# Designing a nanobody against a DUF4258 protein

A glutamate at the end of a helix stands out at this site, where the starting nanobody surrounds it with hydrogen bonds. It belongs to the target, a DUF4258 domain-containing protein from the DPANN group, whose sequence here may be a single domain. All the structures and binding effects below come from computation, and none from experiment.

Target sequence: MRKRIKYSLHAEKRMIERGISEEQIKQILEGPDFVKSEGSKRRAEKAIDERKIRIVYIEEENYIKIVTVF

Starting nanobody: QVQLQESGGGLVQAGGSLRLSCAASGNISSIYRNGWYRQAPGKERELVASIGIFGSTKYADSVKGRFTISRDNAKNTVYLQMNSLKPEDTAVYYCAAYAWKDVRRGPRYNPPPDYWGQGTQVTVSS

Numbering runs straight along each chain, with no antibody scheme. The glutamate is the target's E30, gripped by the binder's CDR1 and CDR2 loops, while CDR3 pairs with the target strand running from D33 to V35. Every swap is in the binder. Each mutant is made from, and compared with, the best design so far, called the reference.

1. Does the mutant with I28Y and R105Q gain or lose affinity for the target? It loses predicted affinity. Position 28 in CDR1 makes no lasting contact with either side chain. In CDR3, R105 only brushes the target's K36 and S37, and glutamine loses even that. The binder shifts, picking up contacts at the target's M1, E30 and G31, but its P107 leaves F34 and its K101 loses a backbone hydrogen bond to R42. The weaker CDR3 hold may be the cost, so even peripheral swaps can matter.

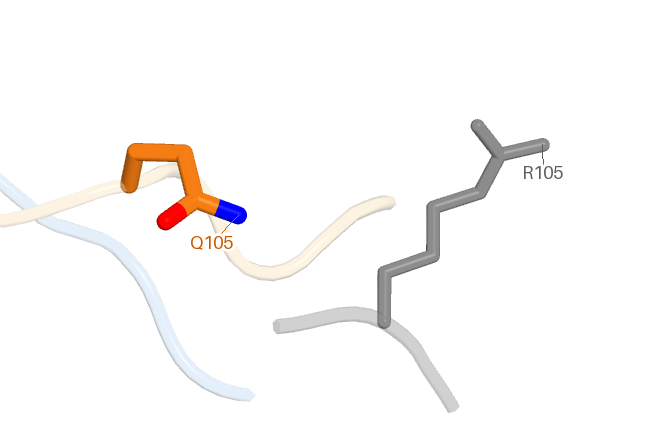
R105Q, with the old binder laid onto the new pose and the old side chain gray and the new orange; target residues are blue in close-ups, but none is near enough to appear here. In every panel, a dashed line is a polar contact in that particular model; the text goes by what most predictions agree on, which may be fewer bonds.

2. With F54L and Y109F, does the binder become less sticky? Yes, it is predicted to be far less sticky, and no reliable binding pose emerges. In the reference, F54 in CDR2 nestles against the target's I5, K26, L29 and E30, while Y109 in CDR3 rests on F34. Leucine may be too small to replace the broad ring at 54, but this mutant cannot separate that from the loss of the hydroxyl at 109.

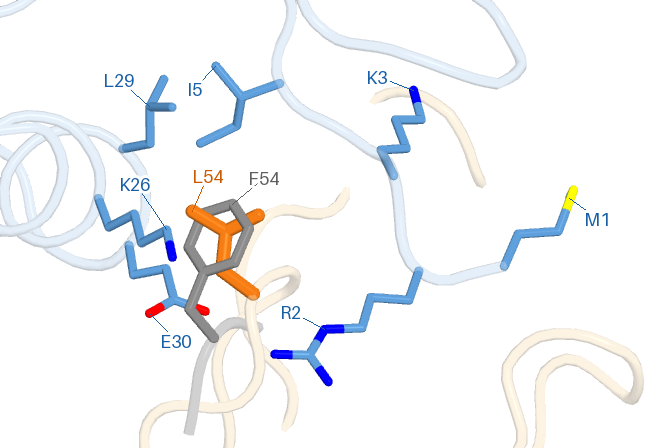
F54L with the target's I5, K26, L29, E30 and nearby residues.

3. Are K58E and P107W harmful or helpful to the complex? Harmful, by prediction. Glutamate at 58 in CDR2 removes a positive charge from beside the target's K46 but finds no steady partner. In CDR3, P107 rests on the target's F34, and tryptophan extends that contact to V35, K36, R43 and A44. The binder's P111 also settles on V35. These apparent gains do not explain the result, though K101 again loses its bond to the target's R42, and proline's stiffness may be missed.

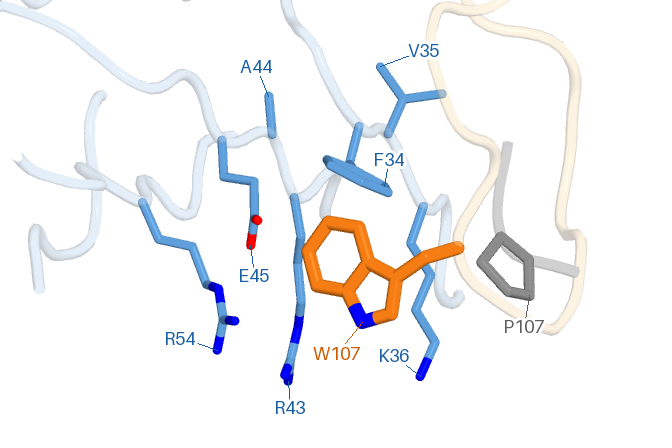
P107W with the target's F34, V35, K36, R43, A44 and neighbors.

4. Is affinity gained or lost with F54L and S56T? Much of the predicted affinity is lost, and the binder cannot be placed with confidence. Both CDR2 positions normally hydrogen-bond to the target's E30. Threonine keeps serine's hydroxyl but adds a methyl group that could crowd it. The recurrence of F54L makes the missing ring the likelier cause.

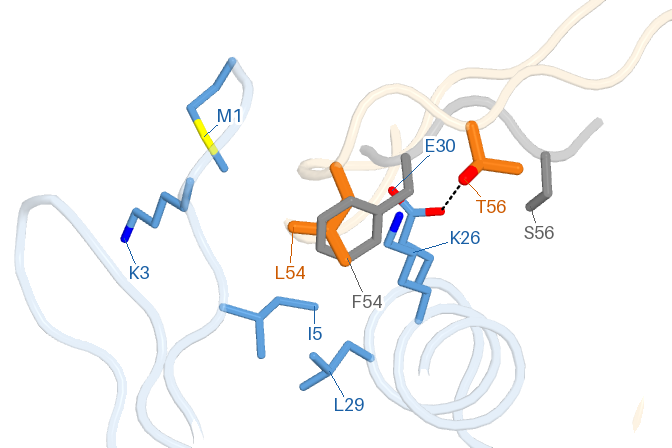
F54L and S56T with target residues including I5, K26, L29 and E30.

5. Do W100Y and P107R, both in CDR3, leave the binder less sticky? Yes, the modelled binding is weaker. W100 lies against the target's L29, Y57, E59 and I64, hydrogen-bonding to Y57 and the backbone of L29. Tyrosine keeps the L29 bond but leans on V35 and R42 instead. The pose shifts: R107 gives up proline's contact with the target's F34 and takes over the backbone pairing with V35 from R108, while K101 loses its bond to R42. Both the smaller ring and the displaced strand pairing could contribute.

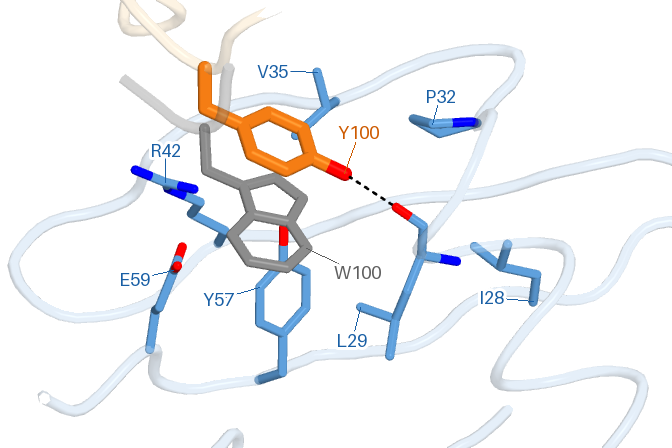
W100Y with target residues including L29, V35, R42, Y57 and E59.

6. Do Y32T and P111L help or harm the complex? They are predicted to do serious harm, leaving no trustworthy pose. Y32 in CDR1 covers the target's E30 and P32, a surface that short threonine probably cannot span. P111 in CDR3 only grazes the target's P32, D33 and V35, but it may hold the loop in shape.

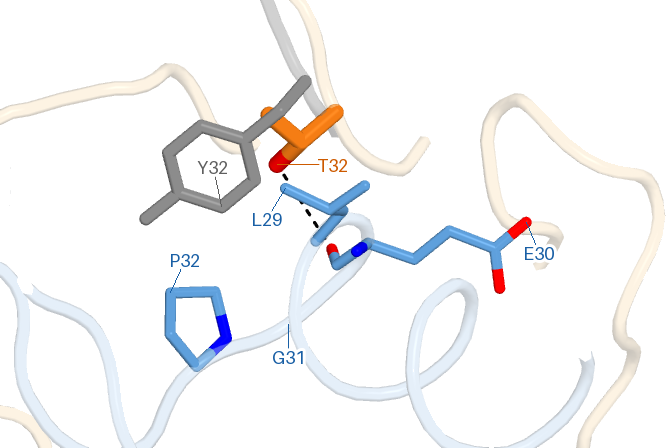
Y32T with the target's L29, E30, G31 and P32.

7. What happens to affinity with R33Y and W100K? It falls sharply in the prediction, and the binding position becomes uncertain. R33 in CDR1 donates a hydrogen bond to the backbone of the target's E30, which a rigid tyrosine may be unable to reproduce. Lysine at 100 replaces a flat ring with a flexible, charged chain, probably a poor match for the target's L29 and I64 despite nearby E59.

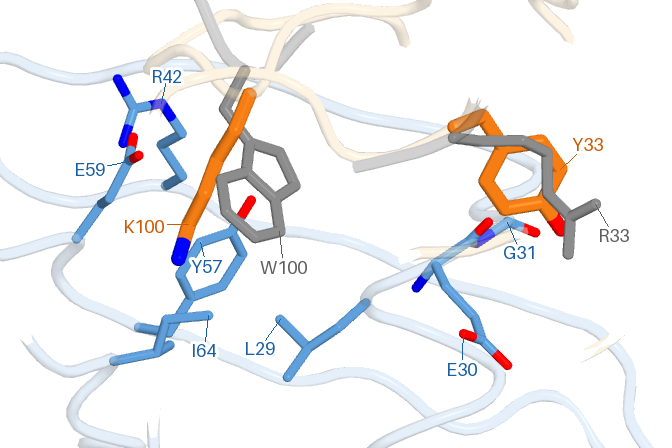
W100K and R33Y laid onto the earlier design's pose, with target residues including L29, E30, Y57, E59 and I64.

8. Is the binder less sticky with Y32W and F54Y? Yes, far less by computation, with no dependable pose. Both positions stay aromatic but grow. Tryptophan may not fit where Y32 meets the target's E30 and P32, and the added hydroxyl at 54 may lack room or a partner near I5 and L29. Being aromatic is apparently not enough for at least one of them.

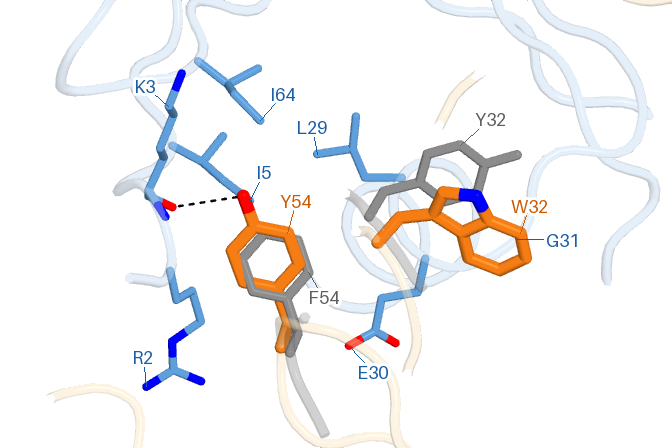
F54Y and Y32W with target residues including I5, L29, E30 and G31.

9. Are K101N and R108I, both in CDR3, harmful or helpful? Helpful in the prediction, so both swaps are carried forward in a new reference. Isoleucine keeps the backbone pairing that R108 makes with the target's V35, and the binder's P111 now rests on V35 too. Asparagine at 101 only skims the target's S37 and R42, without lysine's backbone bond to R42. Shedding positive charge plausibly suits a surface bearing K36 and R42, and branched isoleucine favors a strand shape, but neither swap is tested alone.

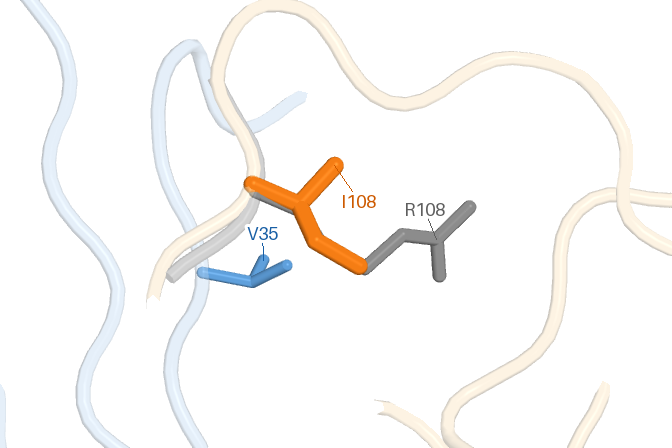
R108I beside the target's V35.

10. Does the mutant with I53Y and D102N gain or lose affinity? It gains predicted affinity and becomes the reference, keeping both swaps. I53 in CDR2 offers only a backbone bond to the target's E30. Tyrosine retains it, lies against R2, and adds hydrogen bonds involving R2 and the backbone of K3. The binder's S30 also gains a bond to the target's E59. In CDR3, asparagine gives up the salt bridge from D102 to the target's R42. The new hold on the start of the target chain may outweigh that loss.

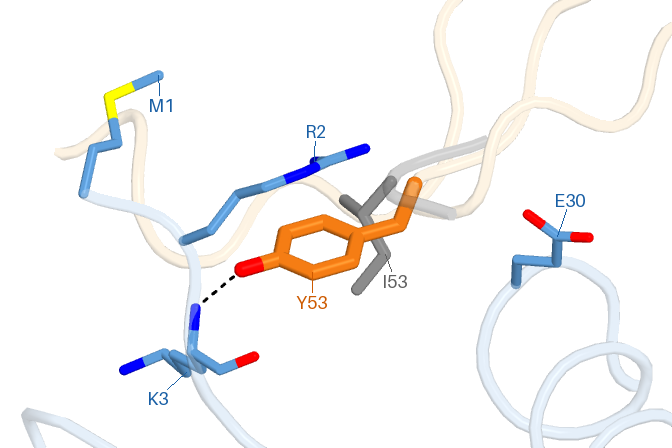
I53Y with the target's M1, R2, K3 and E30.

11. With S30G and Y32Q in CDR1, does the binder become less sticky? Yes, it is expected to be much less sticky. Glycine has no hydroxyl to continue the bond from S30 to the target's E59. Glutamine at 32 stays against the target's E30 but leaves P32 for L29, bonding to its backbone, while the binder's W100 loses its own bond there. The new bond seems merely to replace an old one, at the price of the ring's cover over P32.

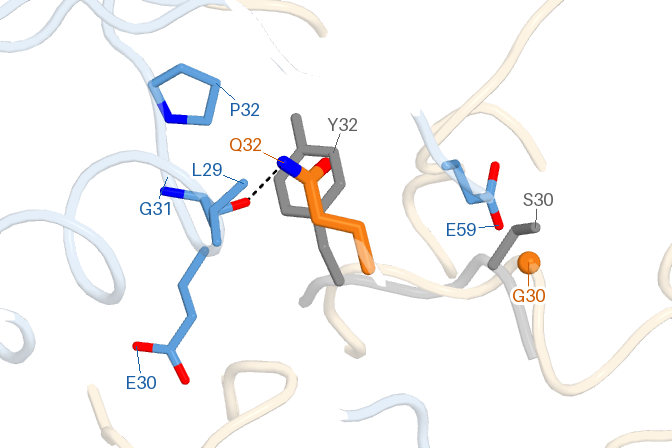
Y32Q and S30G with the target's L29, E30, G31, P32 and E59.

12. Do W100F and G106D in CDR3 harm or help the complex? The computed harm is large. Phenylalanine lacks tryptophan's ring NH and makes no bond to the backbone of the target's L29. It keeps Y57 but trades L29, E59 and I64 for V35 and R42. Aspartate at 106 grazes the target's V35 and K36 just as glycine does, though it may restrict the loop. The binder also loses the bonds from its S30 to E59 and its R104 to S37. Position 100 appears to need both size and a hydrogen-bond donor.

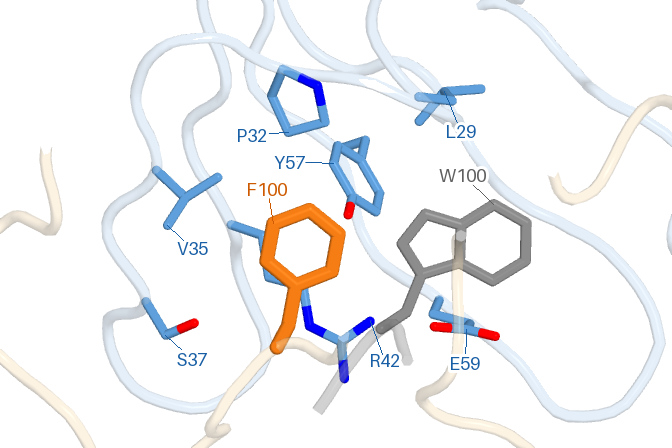
W100F with target residues including L29, V35, R42, Y57 and E59.

13. Is affinity gained or lost with S30T and F54L? Predicted affinity drops steeply. Leucine keeps the backbone bond to the target's E30 and contact with K26 and E30, but no longer reaches I5 or L29. Threonine at 30 hardly meets the target's E59, and serine's bond is gone. The binder's Y53 leans onto E30 and loses its bond to K3, while W100 eases off L29. An underfilled hydrophobic patch would fit this and the earlier leucine mutants.

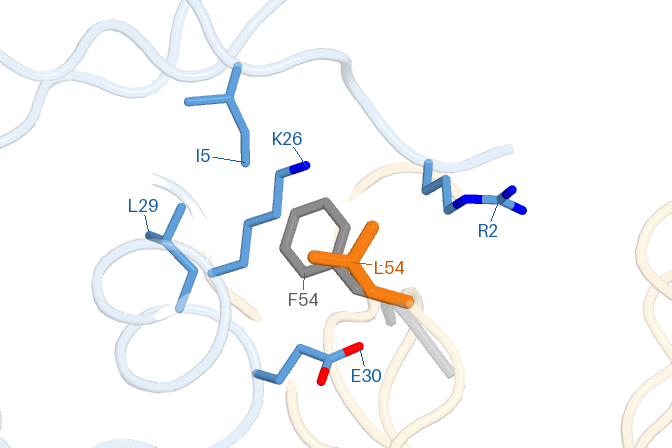
F54L with the target's R2, I5, K26, L29 and E30.

14. Do F54L and P107I make the binder less sticky? Yes, predicted binding is far weaker, and no convincing pose remains. Isoleucine at 107 is hydrophobic, as suits the target's F34, but lacks proline's backbone constraint. F54L has now accompanied large losses with several different partners, which points strongly to the lost ring.

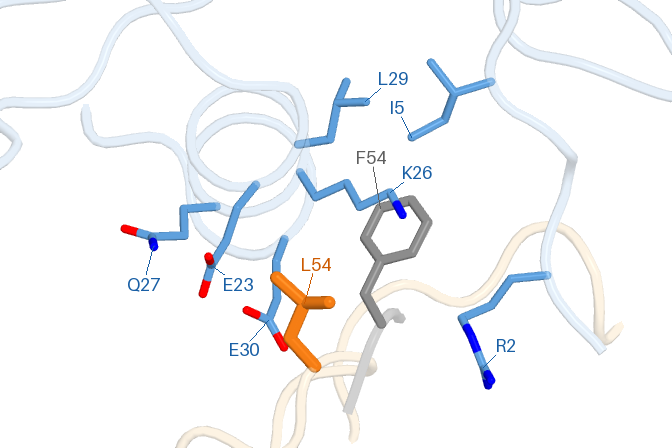
F54L with target residues including I5, K26, L29 and E30.

15. Are N102D and Y109F helpful or harmful? Neither: they are roughly neutral in the prediction, and the reference stays. Phenylalanine rests on the target's F34 as tyrosine does, so the hydroxyl looks dispensable. The restored aspartate at 102 only brushes the target's R42, like asparagine, and forms no salt bridge, while the binder's R104 comes near that same positive charge. Unless the swaps offset each other, this suggests that I53Y supplies the gain in mutant 10 and F54L the loss in mutant 2.

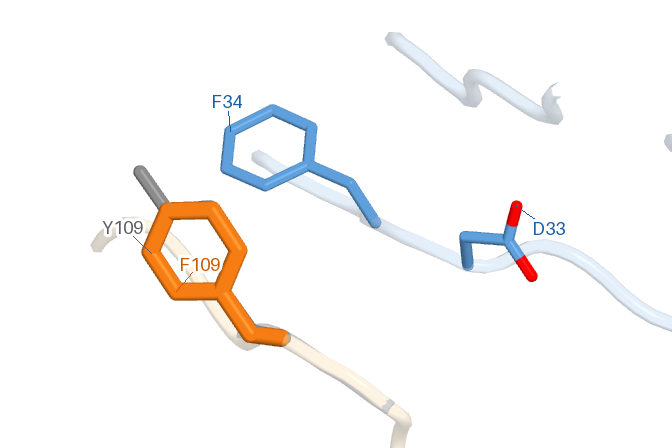
Y109F with the target's D33 and F34.

16. Does affinity rise or fall with Y53E and Y109L? It is predicted to fall. Glutamate at 53 stays against the target's R2, forms a salt bridge with it and keeps the backbone bond to E30, but loses tyrosine's backbone bond with R2 and its bond to K3. Leucine at 109 scarcely reaches the target's D33 and F34. An exposed salt bridge apparently cannot make up for what the two rings provide.

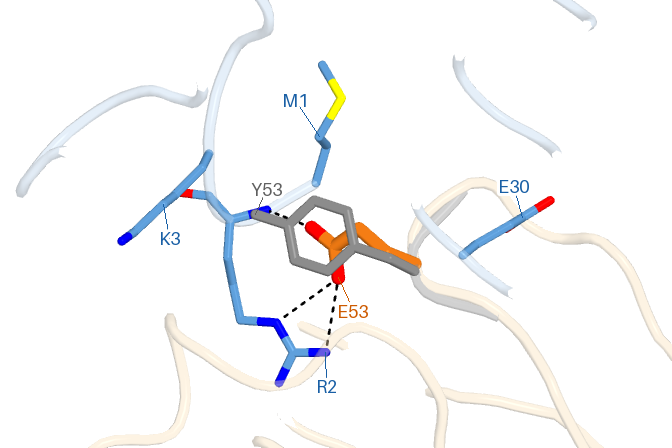
Y53E with the target's M1, R2, K3 and E30.

The best design overall is mutant 10, carrying I53Y, K101N, D102N and R108I. It is predicted to bind far better than the starting nanobody, with moderate confidence in the modelled interface.

Final sequence: QVQLQESGGGLVQAGGSLRLSCAASGNISSIYRNGWYRQAPGKERELVASIGYFGSTKYADSVKGRFTISRDNAKNTVYLQMNSLKPEDTAVYYCAAYAWNNVRRGPIYNPPPDYWGQGTQVTVSS

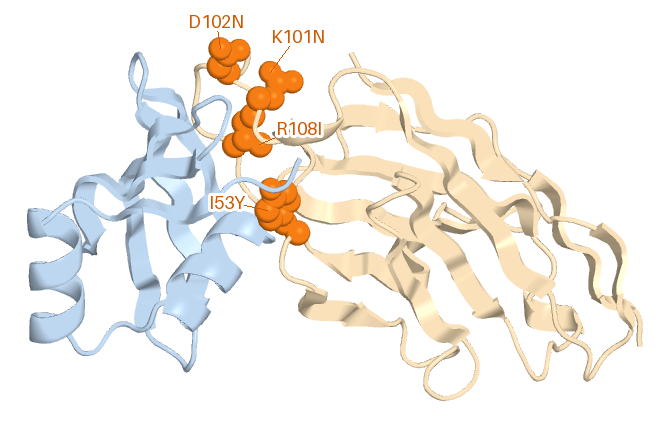
The whole final complex, with the target pale blue, the binder pale orange and the side chains that differ from the start as orange spheres.

What does this target want from a binder? Since the swaps come in pairs, each preference is an inference. At the helix end, the predictions favor phenylalanine at binder position 54 against the target's I5 and L29, tyrosine at 32 over E30 and P32, and tryptophan at 100 to cover L29, Y57, E59 and I64 while bonding to the L29 backbone. They favor keeping the binder's R33 and S56 bonded to the target's E30, its S30 bonded to E59, and tyrosine at 53 reaching R2 and K3.

Along the target's strand, they favor backbone pairing from binder positions 108 and 110 to V35 and D33, with proline at 107 and either tyrosine or phenylalanine at 109 against F34. Neutral side chains at 101 and 108 do well together, and 102 appears to accept asparagine or aspartate. The predictions argue against shrinking or enlarging the rings at 32 and 54, replacing W100 or the CDR3 prolines, and trading a well-seated ring for a salt bridge.